Minibinder substitutions against molybdopterin synthase catalytic subunit

The target was the molybdopterin synthase catalytic subunit from Desulfuromonadales.

Target sequence: MVYVVKEPIRPEEMYEKLTKNTAGSVLLHYAVVKETPYNEAGTKGVEYCRNGDMETEMAGIIEQLKNRWQIEDALLIRRLGCLKTGEIISLIAVSSPNSADAFEACQYGISLLKKMTTFVKKERCGE

Starting binder sequence: MKLYVPLIPVEVEEGEIIELEVEYDDDAESVEVTLEIGKIKITVKVKDDDDGELSVTVHRENNN

Structure prediction before any mutation:
Amino acid sequence: MVYVVKEPIRPEEMYEKLTKNTAGSVLLHYAVVKETPYNEAGTKGVEYCRNGDMETEMAGIIEQLKNRWQIEDALLIRRLGCLKTGEIISLIAVSSPNSADAFEACQYGISLLKKMTTFVKKERCGE
Amino acid sequence: MKLYVPLIPVEVEEGEIIELEVEYDDDAESVEVTLEIGKIKITVKVKDDDDGELSVTVHRENNN
Repeated sequence: MVYVVKEPIRPEEMYEKLTKNTAGSVLLHYAVVKETPYNEAGTKGVEYCRNGDMETEMAGIIEQLKNRWQIEDALLIRRLGCLKTGEIISLIAVSSPNSADAFEACQYGISLLKKMTTFVKKERCGE
Repeated sequence: MKLYVPLIPVEVEEGEIIELEVEYDDDAESVEVTLEIGKIKITVKVKDDDDGELSVTVHRENNN
């Protein structure tokens, strides 16, 4: 499952969407905005923008995880727009029969998310 | 610094023992919270990454 949204990401909703009927292990990983650039306009934020077909790139990541590890379900979601401190930028969720596969798949998925070319971070909102 | 860690829902049966452990690693700039409720173990790790981001990992597993 892949999602590209403009609304806040809710980890509890992503957990509920994830199929985990036979899973002994569920792993969620999400990136949170810690610091935002400040300008003299007084509004702070980091902007995340689409730069191509994100859904296809994200679906390709999911397919690689399912091909390499024992994964019951996997979910990727990314948020676009101007994000503030404490907001979730992206989330990966994996369910697996065992913890080793869950961690290895999640770690690999995170590395691919960081290398995405269809998603860009701008240091300031509203340029 | 304030940390905002959204969690997943966990159902707890009456009479279950809840164990909580918190570990801070100054060198890795991370906090790990381990919660054990019956046969369920939840590990939450918050790590201060470069690039002005925090990473949060939530792991639920069945013990036993």

All structures and binding outcomes described here came from computational prediction, not from measurement.

The first mutant combined M1I, E53T and V58R, and its predicted affinity was about that of the starting design, which remained the parent. Binder Glu53 had formed a hydrogen bond to target Tyr48, a salt bridge to Lys121 and a contact with Ile89, whereas the shorter threonine only grazed the surface. Ile1 lost the methionine's contact with target Lys34. Arg58 kept the backbone hydrogen bond to target Leu28, as many side chains in a paired strand could.

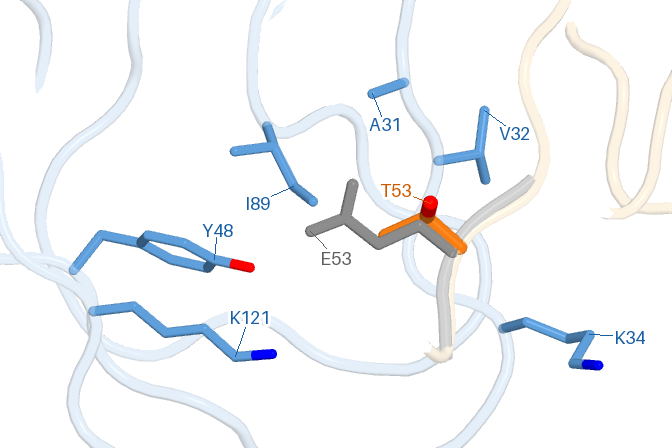
E53T near target Tyr48, Ile89 and Lys121, with the old side chain in gray, the new one in orange and target residues in blue. In every panel, a dashed line is a polar contact in that particular model; only those that persist from model to model count as bonds in the text.

N62K left predicted affinity essentially unchanged. Binder residue 62, at the end of the fourth strand, held target Gly24 through a main-chain hydrogen bond, which lysine made just as asparagine had.

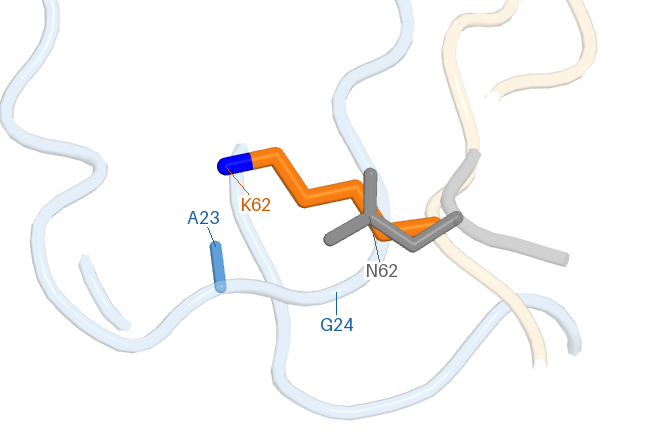
N62K beside target Ala23 and Gly24.

With G52A, R60I and E61V together, predicted affinity again held steady. The binder's backbone bonds from position 52 to target Lys34 and from position 60 to Val26 survived. Ile60 still lay against target Tyr15 but could not hydrogen-bond to it as arginine had, and Val61 gave up the glutamate's bond to target Ser99. New polar contacts, from binder Asp49 to target Lys114 and binder Ser55 to target His29, may have offset these losses.

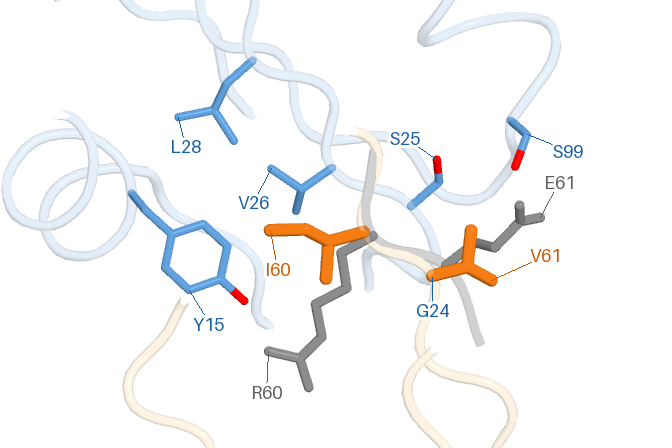
R60I and E61V with target Tyr15, Val26 and Ser99.

E53D made no appreciable difference to predicted affinity. Aspartate kept the charge but, being one carbon shorter, lost the bonds to target Tyr48 and Lys121. This suggested that the glutamate's polar contacts contributed little.

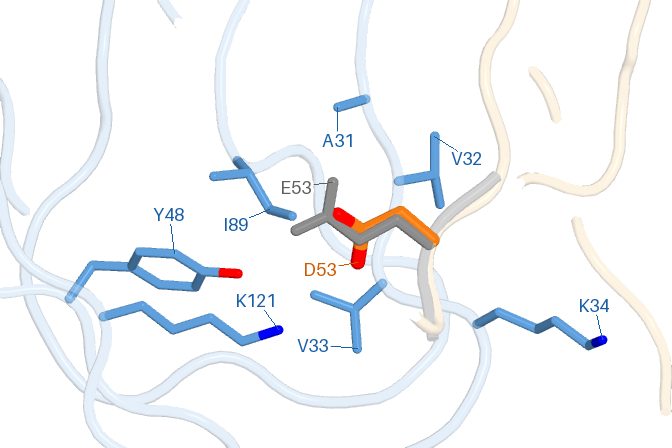
E53D near target Tyr48, Ile89 and Lys121.

The mutant carrying E53L, L54Q and V58I also matched the parent in predicted affinity. Leu53 traded the polar bonds for hydrophobic contact with target Val33 and Ile89. Gln54 reproduced the leucine's backbone bond to target Val32 and its contact with Lys34, while Ile58 stayed paired with target Leu28.

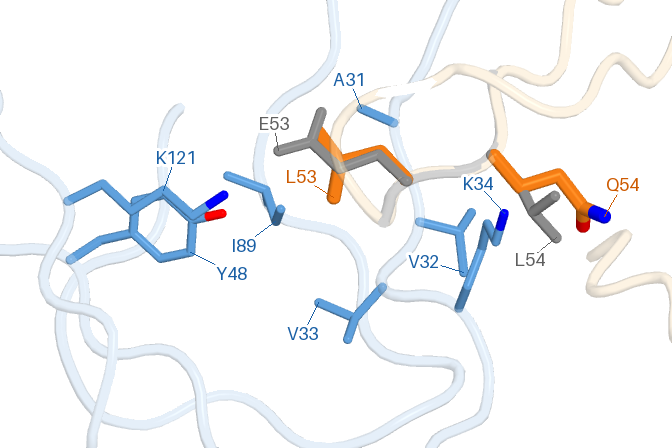
E53L and L54Q among target Val32, Val33, Lys34 and Ile89.

For L54F, predicted affinity stayed level. The phenylalanine rested against target Lys34 and bonded to the Val32 backbone, just as leucine and glutamine had, so the larger ring found no additional partner.

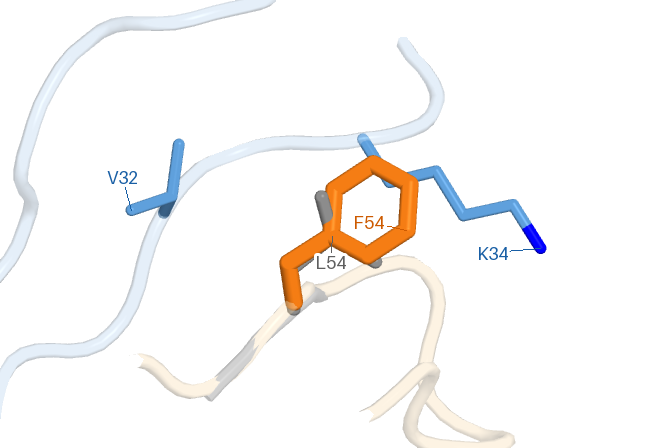
L54F beside target Val32 and Lys34.

Combining M1F, L7V and E53Y produced no real change in predicted affinity. Tyr53 lay along target Ala31, Val32 and Ile89 and hydrogen-bonded to Tyr48. In the binder's N-terminal loop, Phe1 had no stable partner, Val7 only brushed target Glu12 as leucine had, and Pro6 lost its backbone bond to target Tyr30.

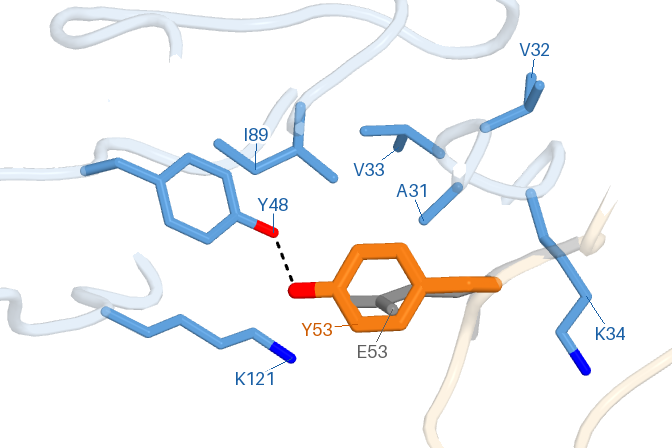
E53Y near target Ala31, Val32, Tyr48 and Ile89.

G52N, V58I and R60L together neither increased nor decreased predicted affinity to any clear degree, and the starting design was still the parent. All three positions kept their backbone bonds. Ile58 added a contact with target Tyr30, but Leu60 lost the arginine's interactions with target Tyr15, and binder His59 lost its bond to target Ser99. The pairing between binder and target strands had again tolerated different side chains.

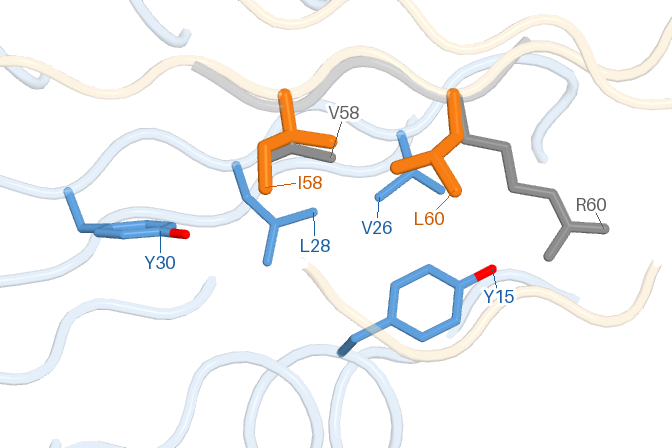
R60L and V58I with target Tyr15, Val26, Leu28 and Tyr30.

L7R increased predicted affinity greatly, and this mutant became the parent. Leucine had hardly reached target Glu12, whereas arginine lay against it and the two backbones formed a hydrogen bond. The N-terminal loop also rearranged. Binder Met1 now met target Gly86, Leu3 met Val32 and Tyr4 met Pro11, while binder Pro6 left Pro11 and Tyr30 and sat against Leu28. A long, positive side chain plausibly suited the acidic helix bearing target Glu12 and Glu13, although no salt bridge was seen. The gain may have come from seating the whole loop.

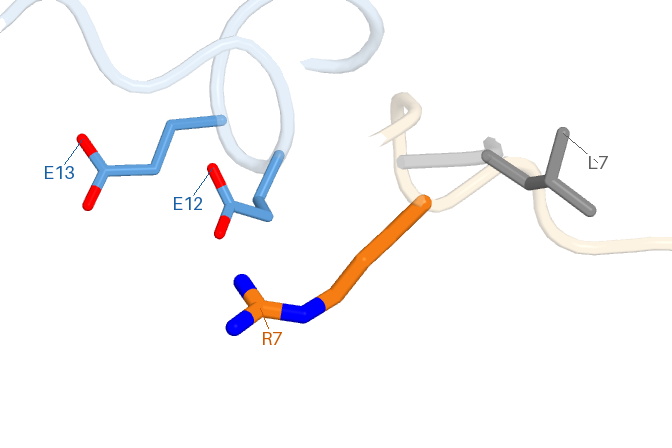
L7R beside target Glu12 and Glu13, with the old binder superposed on the new pose.

On this parent, R60I caused a large decrease in predicted affinity. Isoleucine kept the backbone bond to target Val26 and the contact with Tyr15, but lost the hydrogen bond to Tyr15. The new loop contacts of binder Met1 with Gly86, Leu3 with Val32 and Tyr4 with Pro11 disappeared too. Since mutants lacking Arg60 had been tolerated in the starting design, the arginine seemed to matter mainly in support of the rearranged loop, though the contacts did not show how.

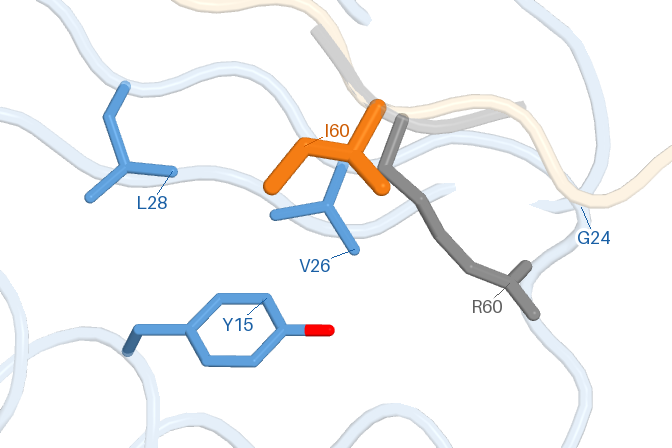
R60I near target Tyr15, Val26 and Leu28.

Predicted affinity fell sharply when M1G, R7Y and I8V were introduced together. Glycine had no side chain to replace the methionine's contacts with target Thr85 and Gly86. Tyr7 still touched target Glu12 but lacked the backbone bond, and the smaller Val8 barely reached target Tyr15. Each substitution weakened a loop contact, so none could be singled out as the cause.

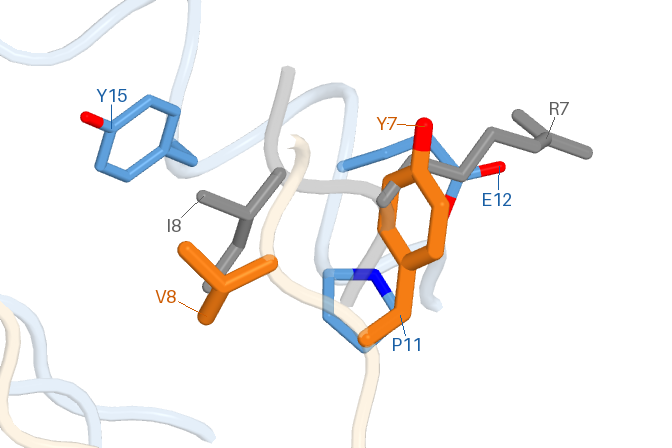
R7Y and I8V near target Pro11, Glu12 and Tyr15, with the old binder superposed on the new pose.

E53N gave about the same predicted affinity as the L7R parent and was not kept at this point. Binder residue 53 exchanged a contact with target Ile89 for one with Val32. As in the starting design, its negative charge appeared dispensable.

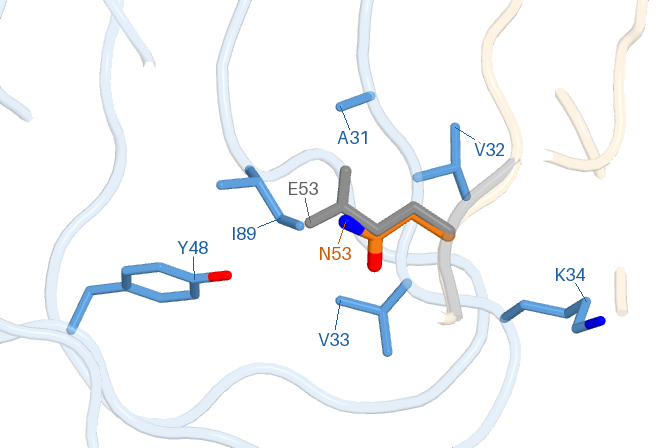
E53N among target Val32, Tyr48 and Ile89.

A steep decrease in predicted affinity followed L3E. Binder Leu3 had covered target Val32, and glutamate made no lasting contact in its place. Binder Met1 also lost target Gly86, and Tyr4 lost Pro11 and Glu12. A charged side chain was probably a poor match for the nonpolar valine, and without that anchor the start of the loop seemed to loosen.

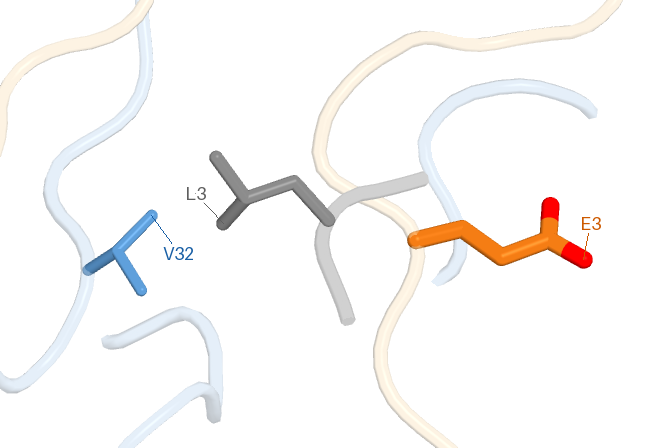
L3E beside target Val32.

The combination of I8V, D48N and R60I lowered predicted affinity substantially. Val8 still contacted target Tyr15, but neutral Asn48 on the binder's third strand reduced a salt bridge with target Lys34 to a hydrogen bond. Ile60 again lacked the hydrogen bond to Tyr15, and binder Met1 and Tyr4 lost loop contacts. R60I alone had caused a large decrease, so the effect of the other two substitutions remained unclear.

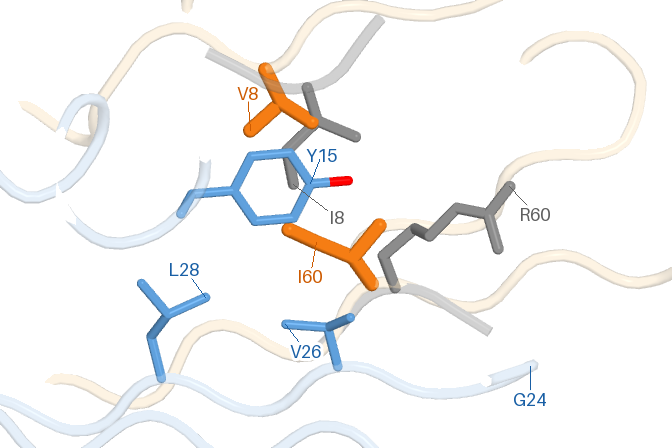
R60I and I8V with target Tyr15, Val26 and Leu28.

P6H, P9E and R60D together also brought a large decrease in predicted affinity. His6 contacted target Pro11 and Tyr30, where the proline had lain against Leu28, and Glu9 lost the other proline's contact with target Tyr15. Asp60 retained a hydrogen bond to Tyr15, yet binder Met1, Leu3 and Tyr4 still lost partners. That bond was therefore not sufficient in this mutant. Removing two rigid prolines, or adding negative charge near the acidic helix, may have unsettled the loop.

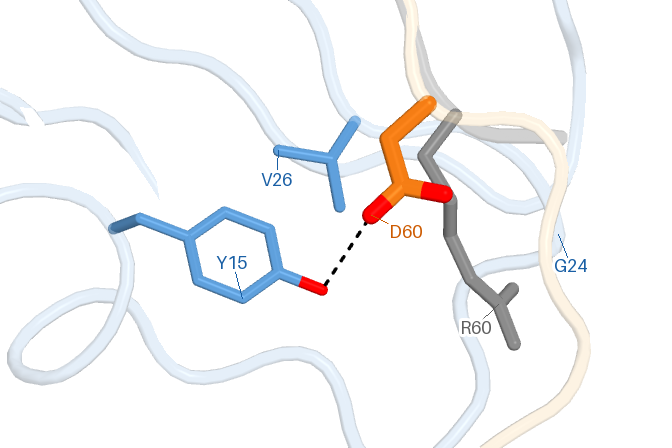
R60D near target Tyr15, Gly24 and Val26.

With R7Q alone, predicted affinity dropped far below the parent's. Glutamine only skimmed target Glu12 and Tyr15 and made no backbone bond to Glu12. Binder Pro6 shifted from target Leu28 to Pro11 and Glu12, and Pro9 came off Tyr15. Leucine, valine, tyrosine and glutamine had all lacked that backbone bond, which suggested that arginine's charge or reach helped position the main chain.

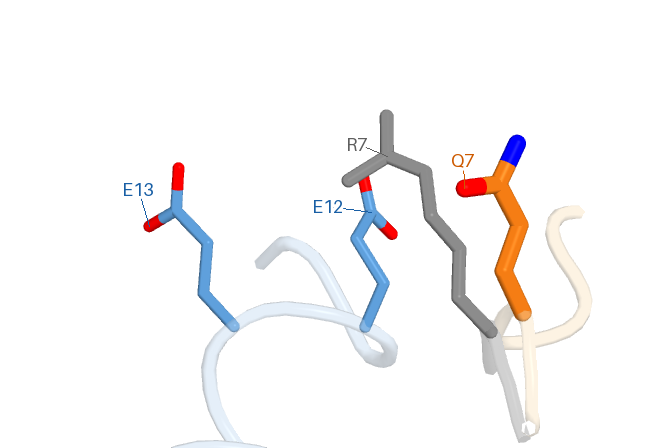
R7Q beside target Glu12 and Glu13.

I37V, E53N and N62K together increased predicted affinity, and the mutant replaced the L7R design as parent. Binder residue 37, on the second strand, had no steady contact with the target before or after. Asn53 again touched target Val32 instead of Ile89, Lys62 kept the backbone bond to target Gly24, and binder Arg60 gained side-chain contact with target Val26. E53N and N62K had each been neutral alone, the latter in the starting design, and I37V was never tested separately. The contacts did not clearly explain the gain.

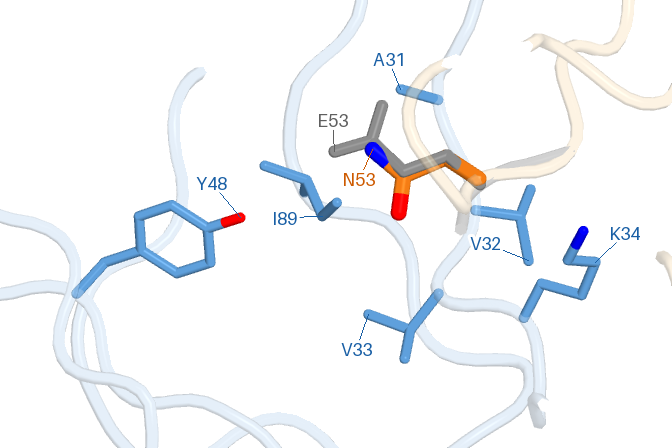
E53N with target Val32, Lys34 and Ile89.

In the new parent, R60I decreased predicted affinity and was not kept. Arginine had hydrogen-bonded to both target Tyr15 and the backbone of Ala23. Isoleucine lay against Tyr15 and Val26 and preserved the strand pairing, but its nonpolar side chain could replace neither bond, which probably accounted for the loss.

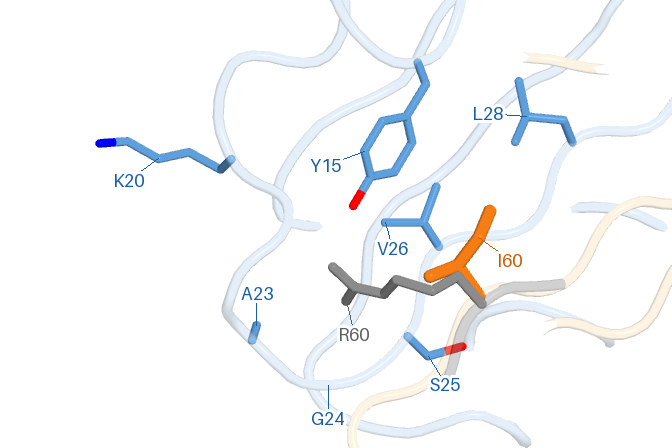
R60I among target Tyr15, Ala23 and Val26.

The best design overall carried L7R, I37V, E53N and N62K. Its predicted affinity was far higher than that of the starting design, and its interface was modelled with confidence.

Final binder sequence: MKLYVPRIPVEVEEGEIIELEVEYDDDAESVEVTLEVGKIKITVKVKDDDDGNLSVTVHREKNN

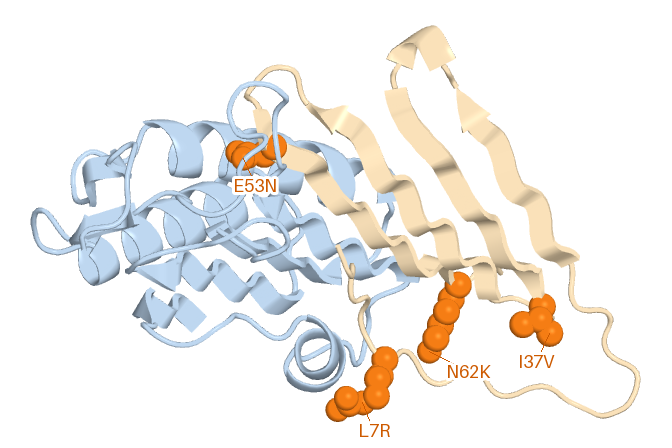
The final complex, with the target in pale blue, the binder in pale orange and side chains that differ from the start as orange spheres.

Overall, the predictions favored a binder that paired a strand with the target and laid a loop alongside it. Binder residues 54, 56, 58, 60 and 62 made backbone bonds to target Val32, Tyr30, Leu28, Val26 and Gly24. Positions 54, 58 and 62 accepted varied side chains, as did position 53. Binder Thr57 and His59 combined contact with target Leu27 and hydrogen bonds to nearby polar residues, but were never varied. The binder's Asp48 salt bridge to target Lys34 was never tested alone.

The clearest predicted preferences were for arginine at binder position 7 beside target Glu12, a hydrophobic leucine at position 3 over target Val32 and, once Arg7 was present, arginine at position 60 reaching target Tyr15 and Ala23. The predictions argued against an acidic residue at position 3, an uncharged one at position 7 and isoleucine at position 60. Keeping binder Met1, Pro6, Ile8 and Pro9 also appeared the safer choice, although the evidence for them came only from combined substitutions.